Designing an antibody Fv against Aminomonas paucivorans acylphosphatase

The target was acylphosphatase from Aminomonas paucivorans: MDRKRPEPQLLCRRFLVEGRVQGVGFRRAGAEMARGLGLDGWIRNRGDRVEVLVQGAPEAVGAFARWLAQGPPWARVGCVKTWEEHPVPSGFCILPSVEEEDG

The starting Fv, numbered sequentially along each chain, was: VH: EVQLVESGGGLVQPDGSLRLSCAVSGYSVDDGYYWNWIRQTPGKGLEWVASVDIEGDKSYNPSVKGRITISRDGSKNTFYLQMNSLRAEDTAVYYCAKATPKDDSFSTDVWGQGTLVTVSS VL: DIQLTQSPSSLSASVGDRVTITCRASKSLKLKETNILNWYQQKPGRAPKLLIYANSKLQSGVPSRFSGSGSGTDFTLTISSLQPEDFATYYCQQELNRRLTFGQGTKVEIK

Predicted starting complex, target first:
Amino acid sequence: MDRKRPEPQLLCRRFLVEGRVQGVGFRRAGAEMARGLGLDGWIRNRGDRVEVLVQGAPEAVGAFARWLAQGPPWARVGCVKTWEEHPVPSGFCILPSVEEEDG
Amino acid sequence: EVQLVESGGGLVQPDGSLRLSCAVSGYSVDDGYYWNWIRQTPGKGLEWVASVDIEGDKSYNPSVKGRITISRDGSKNTFYLQMNSLRAEDTAVYYCAKATPKDDSFSTDVWGQGTLVTVSS
Amino acid sequence: DIQLTQSPSSLSASVGDRVTITCRASKSLKLKETNILNWYQQKPGRAPKLLIYANSKLQSGVPSRFSGSGSGTDFTLTISSLQPEDFATYYCQQELNRRLTFGQGTKVEIK
Repeated sequence: MDRKRPEPQLLCRRFLVEGRVQGVGFRRAGAEMARGLGLDGWIRNRGDRVEVLVQGAPEAVGAFARWLAQGPPWARVGCVKTWEEHPVPSGFCILPSVEEEDG
Repeated sequence: EVQLVESGGGLVQPDGSLRLSCAVSGYSVDDGYYWNWIRQTPGKGLEWVASVDIEGDKSYNPSVKGRITISRDGSKNTFYLQMNSLRAEDTAVYYCAKATPKDDSFSTDVWGQGTLVTVSS
Repeated sequence: DIQLTQSPSSLSASVGDRVTITCRASKSLKLKETNILNWYQQKPGRAPKLLIYANSKLQSGVPSRFSGSGSGTDFTLTISSLQPEDFATYYCQQELNRRLTFGQGTKVEIK
């Protein structure tokens, strides 16, 4: 007997996280959380902020977003900006840091 | 008992190089959150020089850009300050220090005794 | 960078006096409910000693005559009754971001 295999609807969202969010283990904690939720994407430092993209089931993306508002124990998250993005390849990685855009 | 002990200070010529060491006991240098170098010039206040965090990310005071490097070595439980192209304004007492998470703060609560670096003419 | 300016640069006081030292930041140090400012005491030839963290919280082993207050950009260290061992230089310090900065110091001398 074959089981039905519906295609899950994927949500892909990017976040910019402001506050005391660098130097507190945010990227490692974020990668662990995302992998534990089965999410694809990446996390990196951008200037003084943490930038993260996650892709997966809407409920998993929602859980990640709720965690992101708190971060790891020593983080103090202030403002979080978010928007939808185009789909990305599977897997979750930590990317090299980048600078803020000029002007 | 947590202790930080600086070594490697002394007299150095202008444009010279010097490596300061901070030996750590009571904690692993790989488990700390922020390991700092802070200097104090004679008759002046305190100035942060460099930090390394738990993820190995390094931060530097702009005043030392390109001349100073912080690093750590878990096998020796020590972190370092490599200073190159030294100038008269680098003359200071150099403290190594640990910032410990406490409540909502990363306060610098453990300091070494300081080591004097003198850049002579 | 966040600049911290202390006032006064020095003061003379007698044992038993109430002493206040101010620290003004060029940018608000408030992150959510916490003001990310610390106070240190330093005696000649010694390393700084942490007194107050997170603006108002007393470090273990520090006498209760020391207190910190203020919010945003304006902060005060108060010594309610000055003791002989309190003659020292005091520094404020911010850690809101990864670029730590200190005030220029306030020297408290015996009158």

All structures and changes in binding described here were computed, not measured.

Trial 1. Heavy-chain D to E at position 57 (CDR-H2), heavy-chain F to W at position 106 (CDR-H3) and light-chain L to W at position 31 (CDR-L1) together ranked worse than the starting design. Neither Fv could be placed reliably on the target, so there were no contacts to compare. All three side chains had grown, but none could be blamed individually, and the start remained the parent sequence.

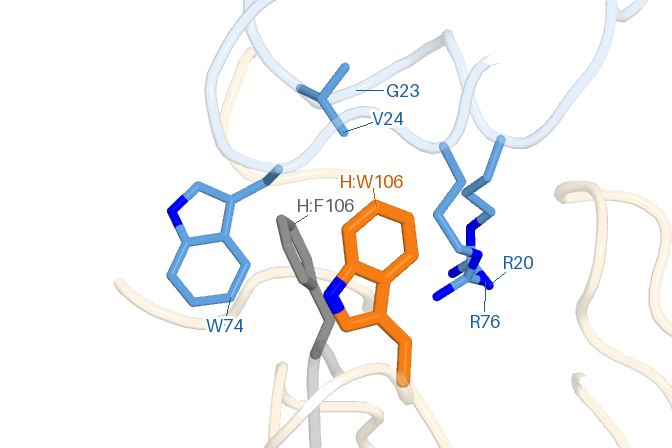
Heavy-chain F to W at position 106 near target R20, V24 and W74, with the old side chain gray, the new one orange and the target's residues blue. The close-ups each come from a single predicted structure, whose polar contacts are dashed; the discussion ignores those that don't recur across predictions.

Trial 2. Three heavy-chain mutations, Y to S at position 33 and Y to F at position 34 in CDR-H1, plus D to G at position 104 in CDR-H3, gave a better predicted binder. The Fv now settled into a defined pose, with heavy-chain F34 against target G23 and heavy-chain G104 grazing target R76. Heavy-chain S33 made no consistent contact. Each mutation removed atoms, which may have let the loops approach more closely, although their contributions could not be separated. This became the parent sequence.

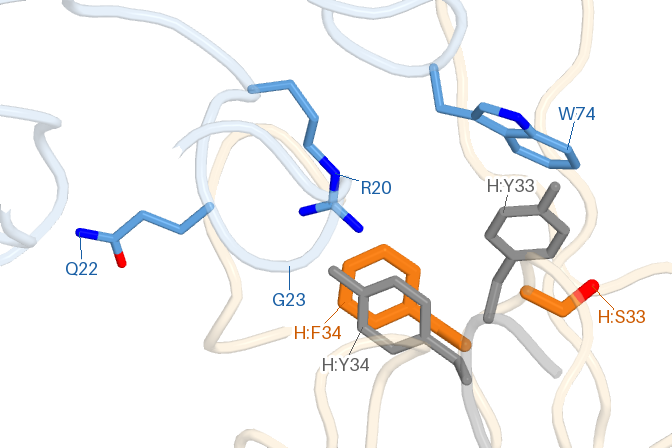
Heavy-chain Y to S at position 33 and Y to F at position 34, with target R20, Q22, G23 and W74.

Trial 3. Restoring heavy-chain S to Y at position 33 left the ranking about the same. Where the serine had no regular partner, the tyrosine lay against target V24 and W74. That hydrophobic contact brought no net benefit, and the result suggested that serine had not been essential to the previous gain. The parent sequence kept S33.

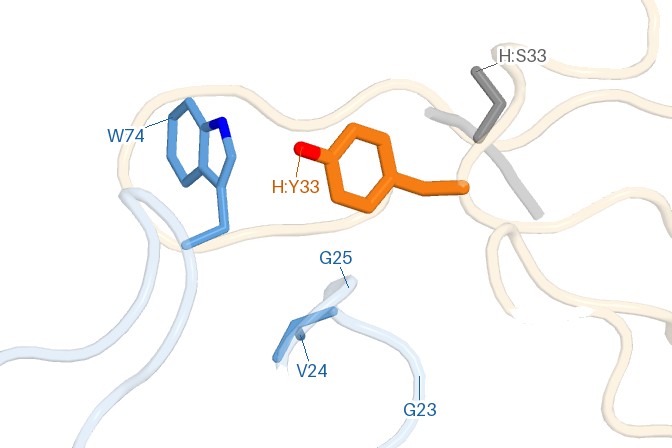
Heavy-chain S to Y at position 33 beside target G23, V24, G25 and W74, with the old binder laid onto the new pose.

Trial 4. With heavy-chain F to E at position 106, the Fv was predicted to bind far worse. The phenylalanine had packed against target R20, V24 and W74, whereas the glutamate variant had no dependable pose. A nearby arginine might seem to invite an acid, but this patch probably needed a nonpolar ring, and burying a carboxylate beside valine and tryptophan is costly. F106 stayed.

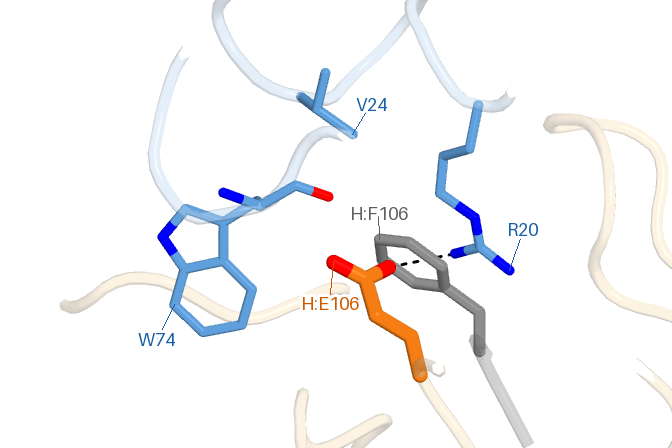
Heavy-chain F to E at position 106, with target R20, V24 and W74.

Trial 5. Light-chain R to Y at position 98, in CDR-L3, ranked worse. The arginine had lain along target Q22 and hydrogen-bonded to it, and with tyrosine the docking became uncertain. A rigid ring presumably could not reach this loop glutamine as a long, flexible hydrogen-bond donor could. The mutation was dropped.

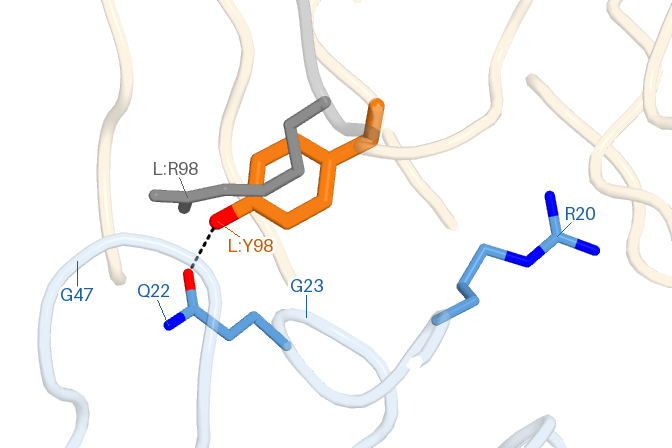
Light-chain R to Y at position 98, with target R20, Q22, G23 and G47.

Trial 6. Predicted affinity was higher after heavy-chain D to E at position 53, in CDR-H2. The aspartate had only packed against target G23. Glutamate kept that contact and added a salt bridge to target R27, in a helix, most likely because its extra methylene brought the charge within reach. Nearby, heavy-chain S33 gained a hydrogen bond to the target G23 backbone, heavy-chain I54 packed against the same glycine, and heavy-chain E55 hydrogen-bonded to the target F26 backbone. E53 entered the parent sequence.

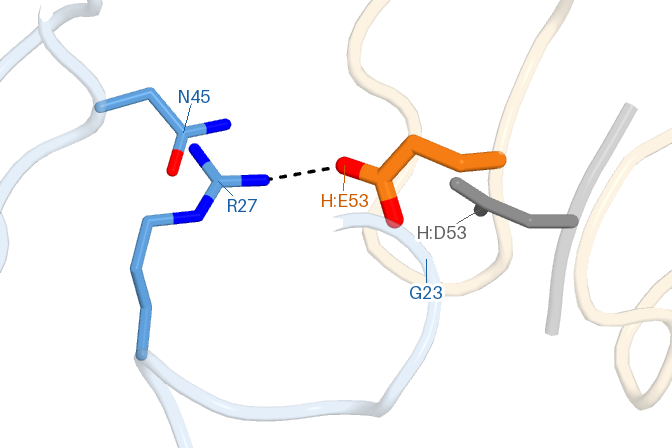
Heavy-chain D to E at position 53, with target G23, R27 and N45.

Trial 7. Heavy-chain S to Y at position 33 combined with F to Y at position 34 made a much poorer predicted binder. In the parent sequence, S33 had hydrogen-bonded to the target G23 backbone and F34 had rested on target Q22 and G23. With both original tyrosines back, no reliable pose emerged. Crowding against this target loop was plausible, but the pair did not reveal which mutation was responsible. Neither was kept.

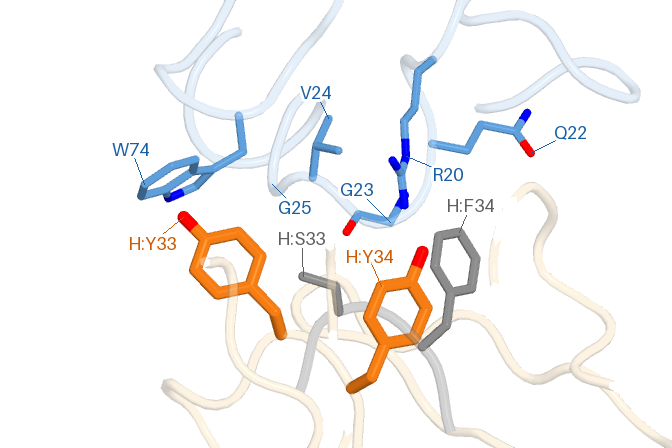
Heavy-chain S to Y at position 33 and F to Y at position 34, with target R20, Q22 to G25 and W74.

Trial 8. The Fv ranked far worse with heavy-chain S to W at position 105, in CDR-H3. The serine had made no lasting contact with the target, yet replacing it left the complex poorly defined, so lost side-chain contacts did not explain the result. The large indole may have obstructed the approach or reshaped the loop next to heavy-chain F106. The parent sequence was unchanged.

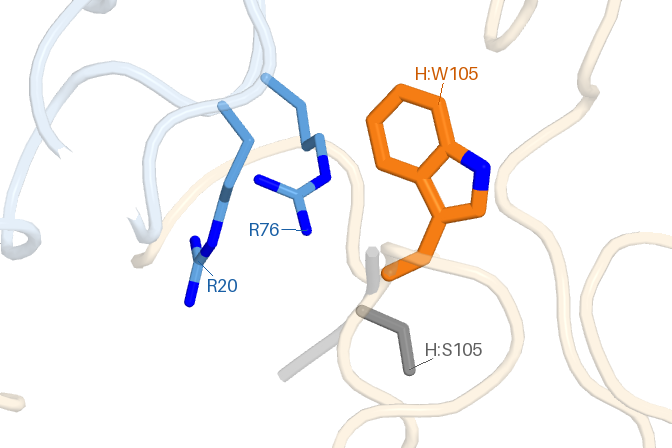
Heavy-chain S to W at position 105, with target R20 and R76.

Trial 9. Light-chain L to Y at position 31 was predicted to bind much worse. The leucine had fitted against target G19, R20 and R76, all on strands, while the tyrosine variant found no convincing placement. This surface seemed to suit a compact aliphatic side chain better than a long aromatic one. Tryptophan here had also been part of a poorer design in trial 1, though alongside other mutations. L31 was retained.

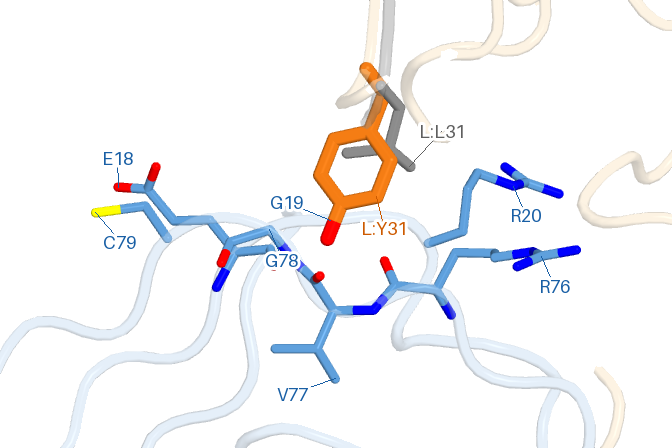
Light-chain L to Y at position 31 near target G19, R20 and R76, with the variant laid onto the earlier design's pose.

Trial 10. Heavy-chain S to Y at position 33, now alone on the parent sequence carrying E53, ranked far worse. The serine's hydrogen bond to the target G23 backbone was gone, and so was any well-defined pose. The same mutation had been neutral in trial 3, before that bond existed. The likely reading was that heavy-chain E53 had tightened the fit, giving serine a role and leaving little room for a ring. This mutation could also have accounted for trial 7 by itself. S33 remained.

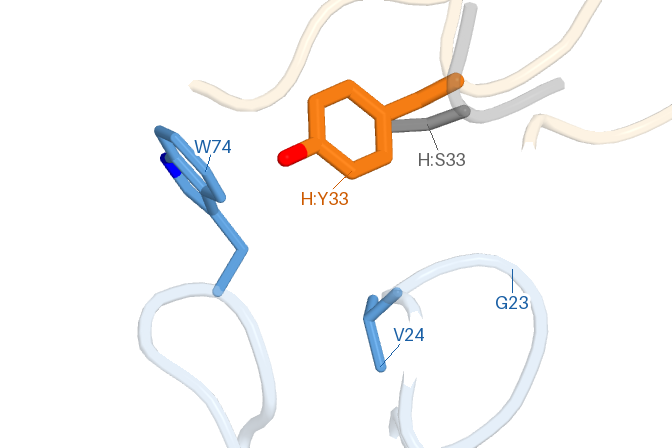
Heavy-chain S to Y at position 33, with target G23, V24 and W74.

Trial 11. Light-chain K to L at position 32, in CDR-L1, produced a better predicted binder. The lysine had hydrogen-bonded to the target V77 backbone, whereas leucine packed against target R76 and G78. Heavy-chain G104 also gained a backbone hydrogen bond to target R20. In exchange, heavy-chain F34 lost contact with target Q22, heavy-chain K65 lost a salt bridge to target E99, and light-chain N97 left target D48. Nonpolar packing on the strand, perhaps helped by removing a positive charge near an arginine, apparently outweighed these losses. L32 was carried forward.

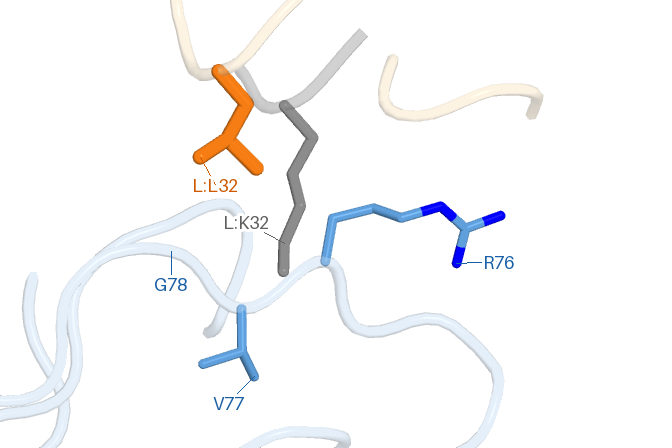
Light-chain K to L at position 32, with target R76, V77 and G78.

Trial 12. Predicted affinity was lower with heavy-chain P to A at position 101, in CDR-H3. Both residues packed against target W74, so the contacts alone did not account for the difference. Proline may have offered the indole more surface or held the loop in shape, and the parent sequence kept it.

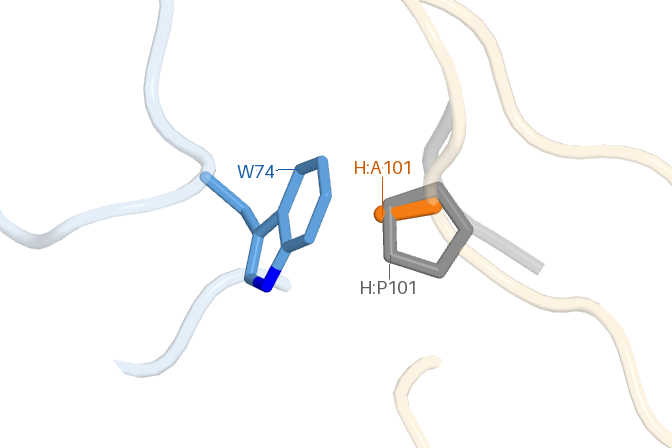
Heavy-chain P to A at position 101, with target W74.

Trial 13. Heavy-chain Y to G at position 27 and F to L at position 34, both in CDR-H1, together with light-chain L to G at position 96 in CDR-L3, ranked much worse. Previously, heavy-chain Y27 had brushed target W74, heavy-chain F34 had covered target G23, and the light-chain L96 backbone had hydrogen-bonded to target R20. The variant could not be docked with confidence. The new glycines may have loosened their loops, or leucine may have covered G23 poorly, but the causes were inseparable. All three were discarded.

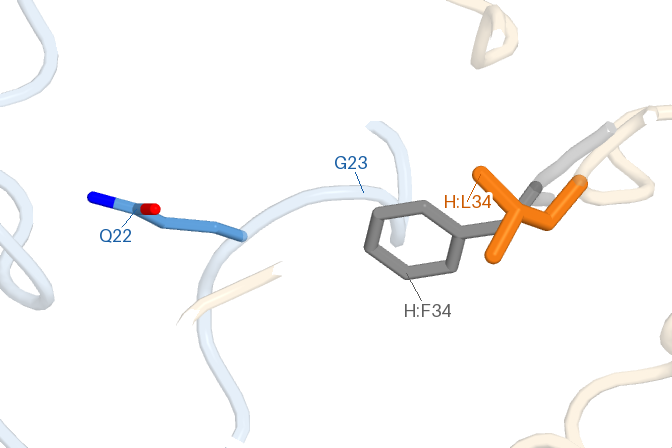
Heavy-chain F to L at position 34, with target Q22 and G23.

Trial 14. The heavy-chain combination of Y to H at position 27, G to L at position 104 and F to Y at position 106 was a far poorer predicted binder. H27 lost the tyrosine's marginal contact with target W74. L104 kept the backbone hydrogen bond to target R20 and added packing on target R20 and R76. Y106 still lay on target R20 and V24 and also hydrogen-bonded to the target Q22 backbone, while heavy-chain D103 gained a salt bridge to target R76. However, heavy-chain S33 and D57 lost their hydrogen bonds to target G23 and N45, respectively, and light-chain L32 came off target R76. A bulkier CDR-H3 may have gained contacts by displacing its neighbors, though no single mutation was isolated. The parent sequence stood.

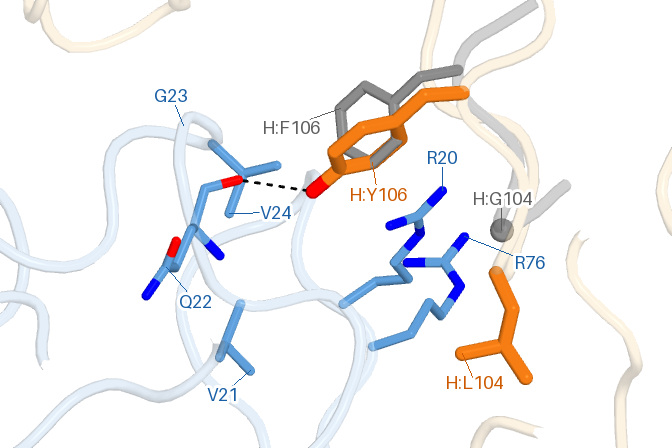
Heavy-chain G to L at position 104 and F to Y at position 106, with target R20 to V24 and R76.

Trial 15. Heavy-chain F to Y at position 34 with light-chain R to K at position 98 was predicted to bind better. Tyrosine sat on target G23 as phenylalanine had, and lysine preserved the hydrogen bond to target Q22. The light-chain L96 backbone lost its hydrogen bond to target R20. These contacts did not explain the gain, and neither mutation could be credited alone, but tyrosine at position 34 was evidently acceptable here alongside serine at 33. Both mutations were kept.

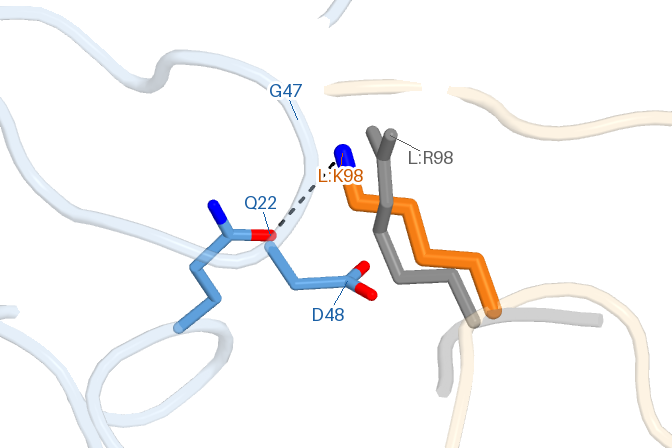
Light-chain R to K at position 98, with target Q22, G47 and D48.

The design from trial 15 was the best overall, ranking far better than the start and having a confidently predicted interface: VH: EVQLVESGGGLVQPDGSLRLSCAVSGYSVDDGSYWNWIRQTPGKGLEWVASVEIEGDKSYNPSVKGRITISRDGSKNTFYLQMNSLRAEDTAVYYCAKATPKDGSFSTDVWGQGTLVTVSS VL: DIQLTQSPSSLSASVGDRVTITCRASKSLKLLETNILNWYQQKPGRAPKLLIYANSKLQSGVPSRFSGSGSGTDFTLTISSLQPEDFATYYCQQELNKRLTFGQGTKVEIK

It differed from the start at heavy-chain S33, E53 and G104 and light-chain L32 and K98.

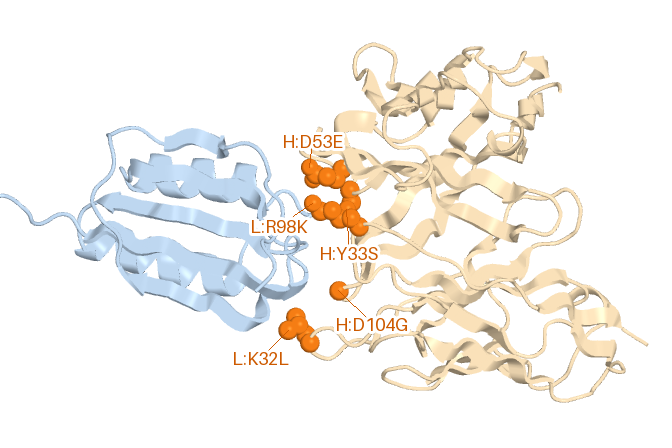
The whole final complex, with the target pale blue, the binder pale orange and side chains that differ from the start as orange spheres.

The predictions favored an acidic CDR-H2 facing the target helix. Heavy-chain E53, E55 and D57 all formed salt bridges with target R27, and position 53 did better with glutamate's reach. Heavy-chain E55 also hydrogen-bonded to the backbone of target F26 to R28, and heavy-chain D57 to target N45 and S97. At target G23, the preferred arrangement was a small hydrogen-bonding serine at heavy-chain 33 beside an aromatic ring at 34. Target Q22 suited a flexible, basic donor at light-chain 98.

Elsewhere the models favored nonpolar packing: heavy-chain F106 on target R20 and V24, heavy-chain P101 on target W74, and leucines at light-chain 31 and 32 along the target strands. Target R20 also bonded to the heavy-chain G104 backbone and paired with light-chain E95. The predictions argued against an acid at heavy-chain 106, alanine at heavy-chain 101, and large rings at heavy-chain 105, light-chain 31 and 98, or heavy-chain 33 once E53 was in place.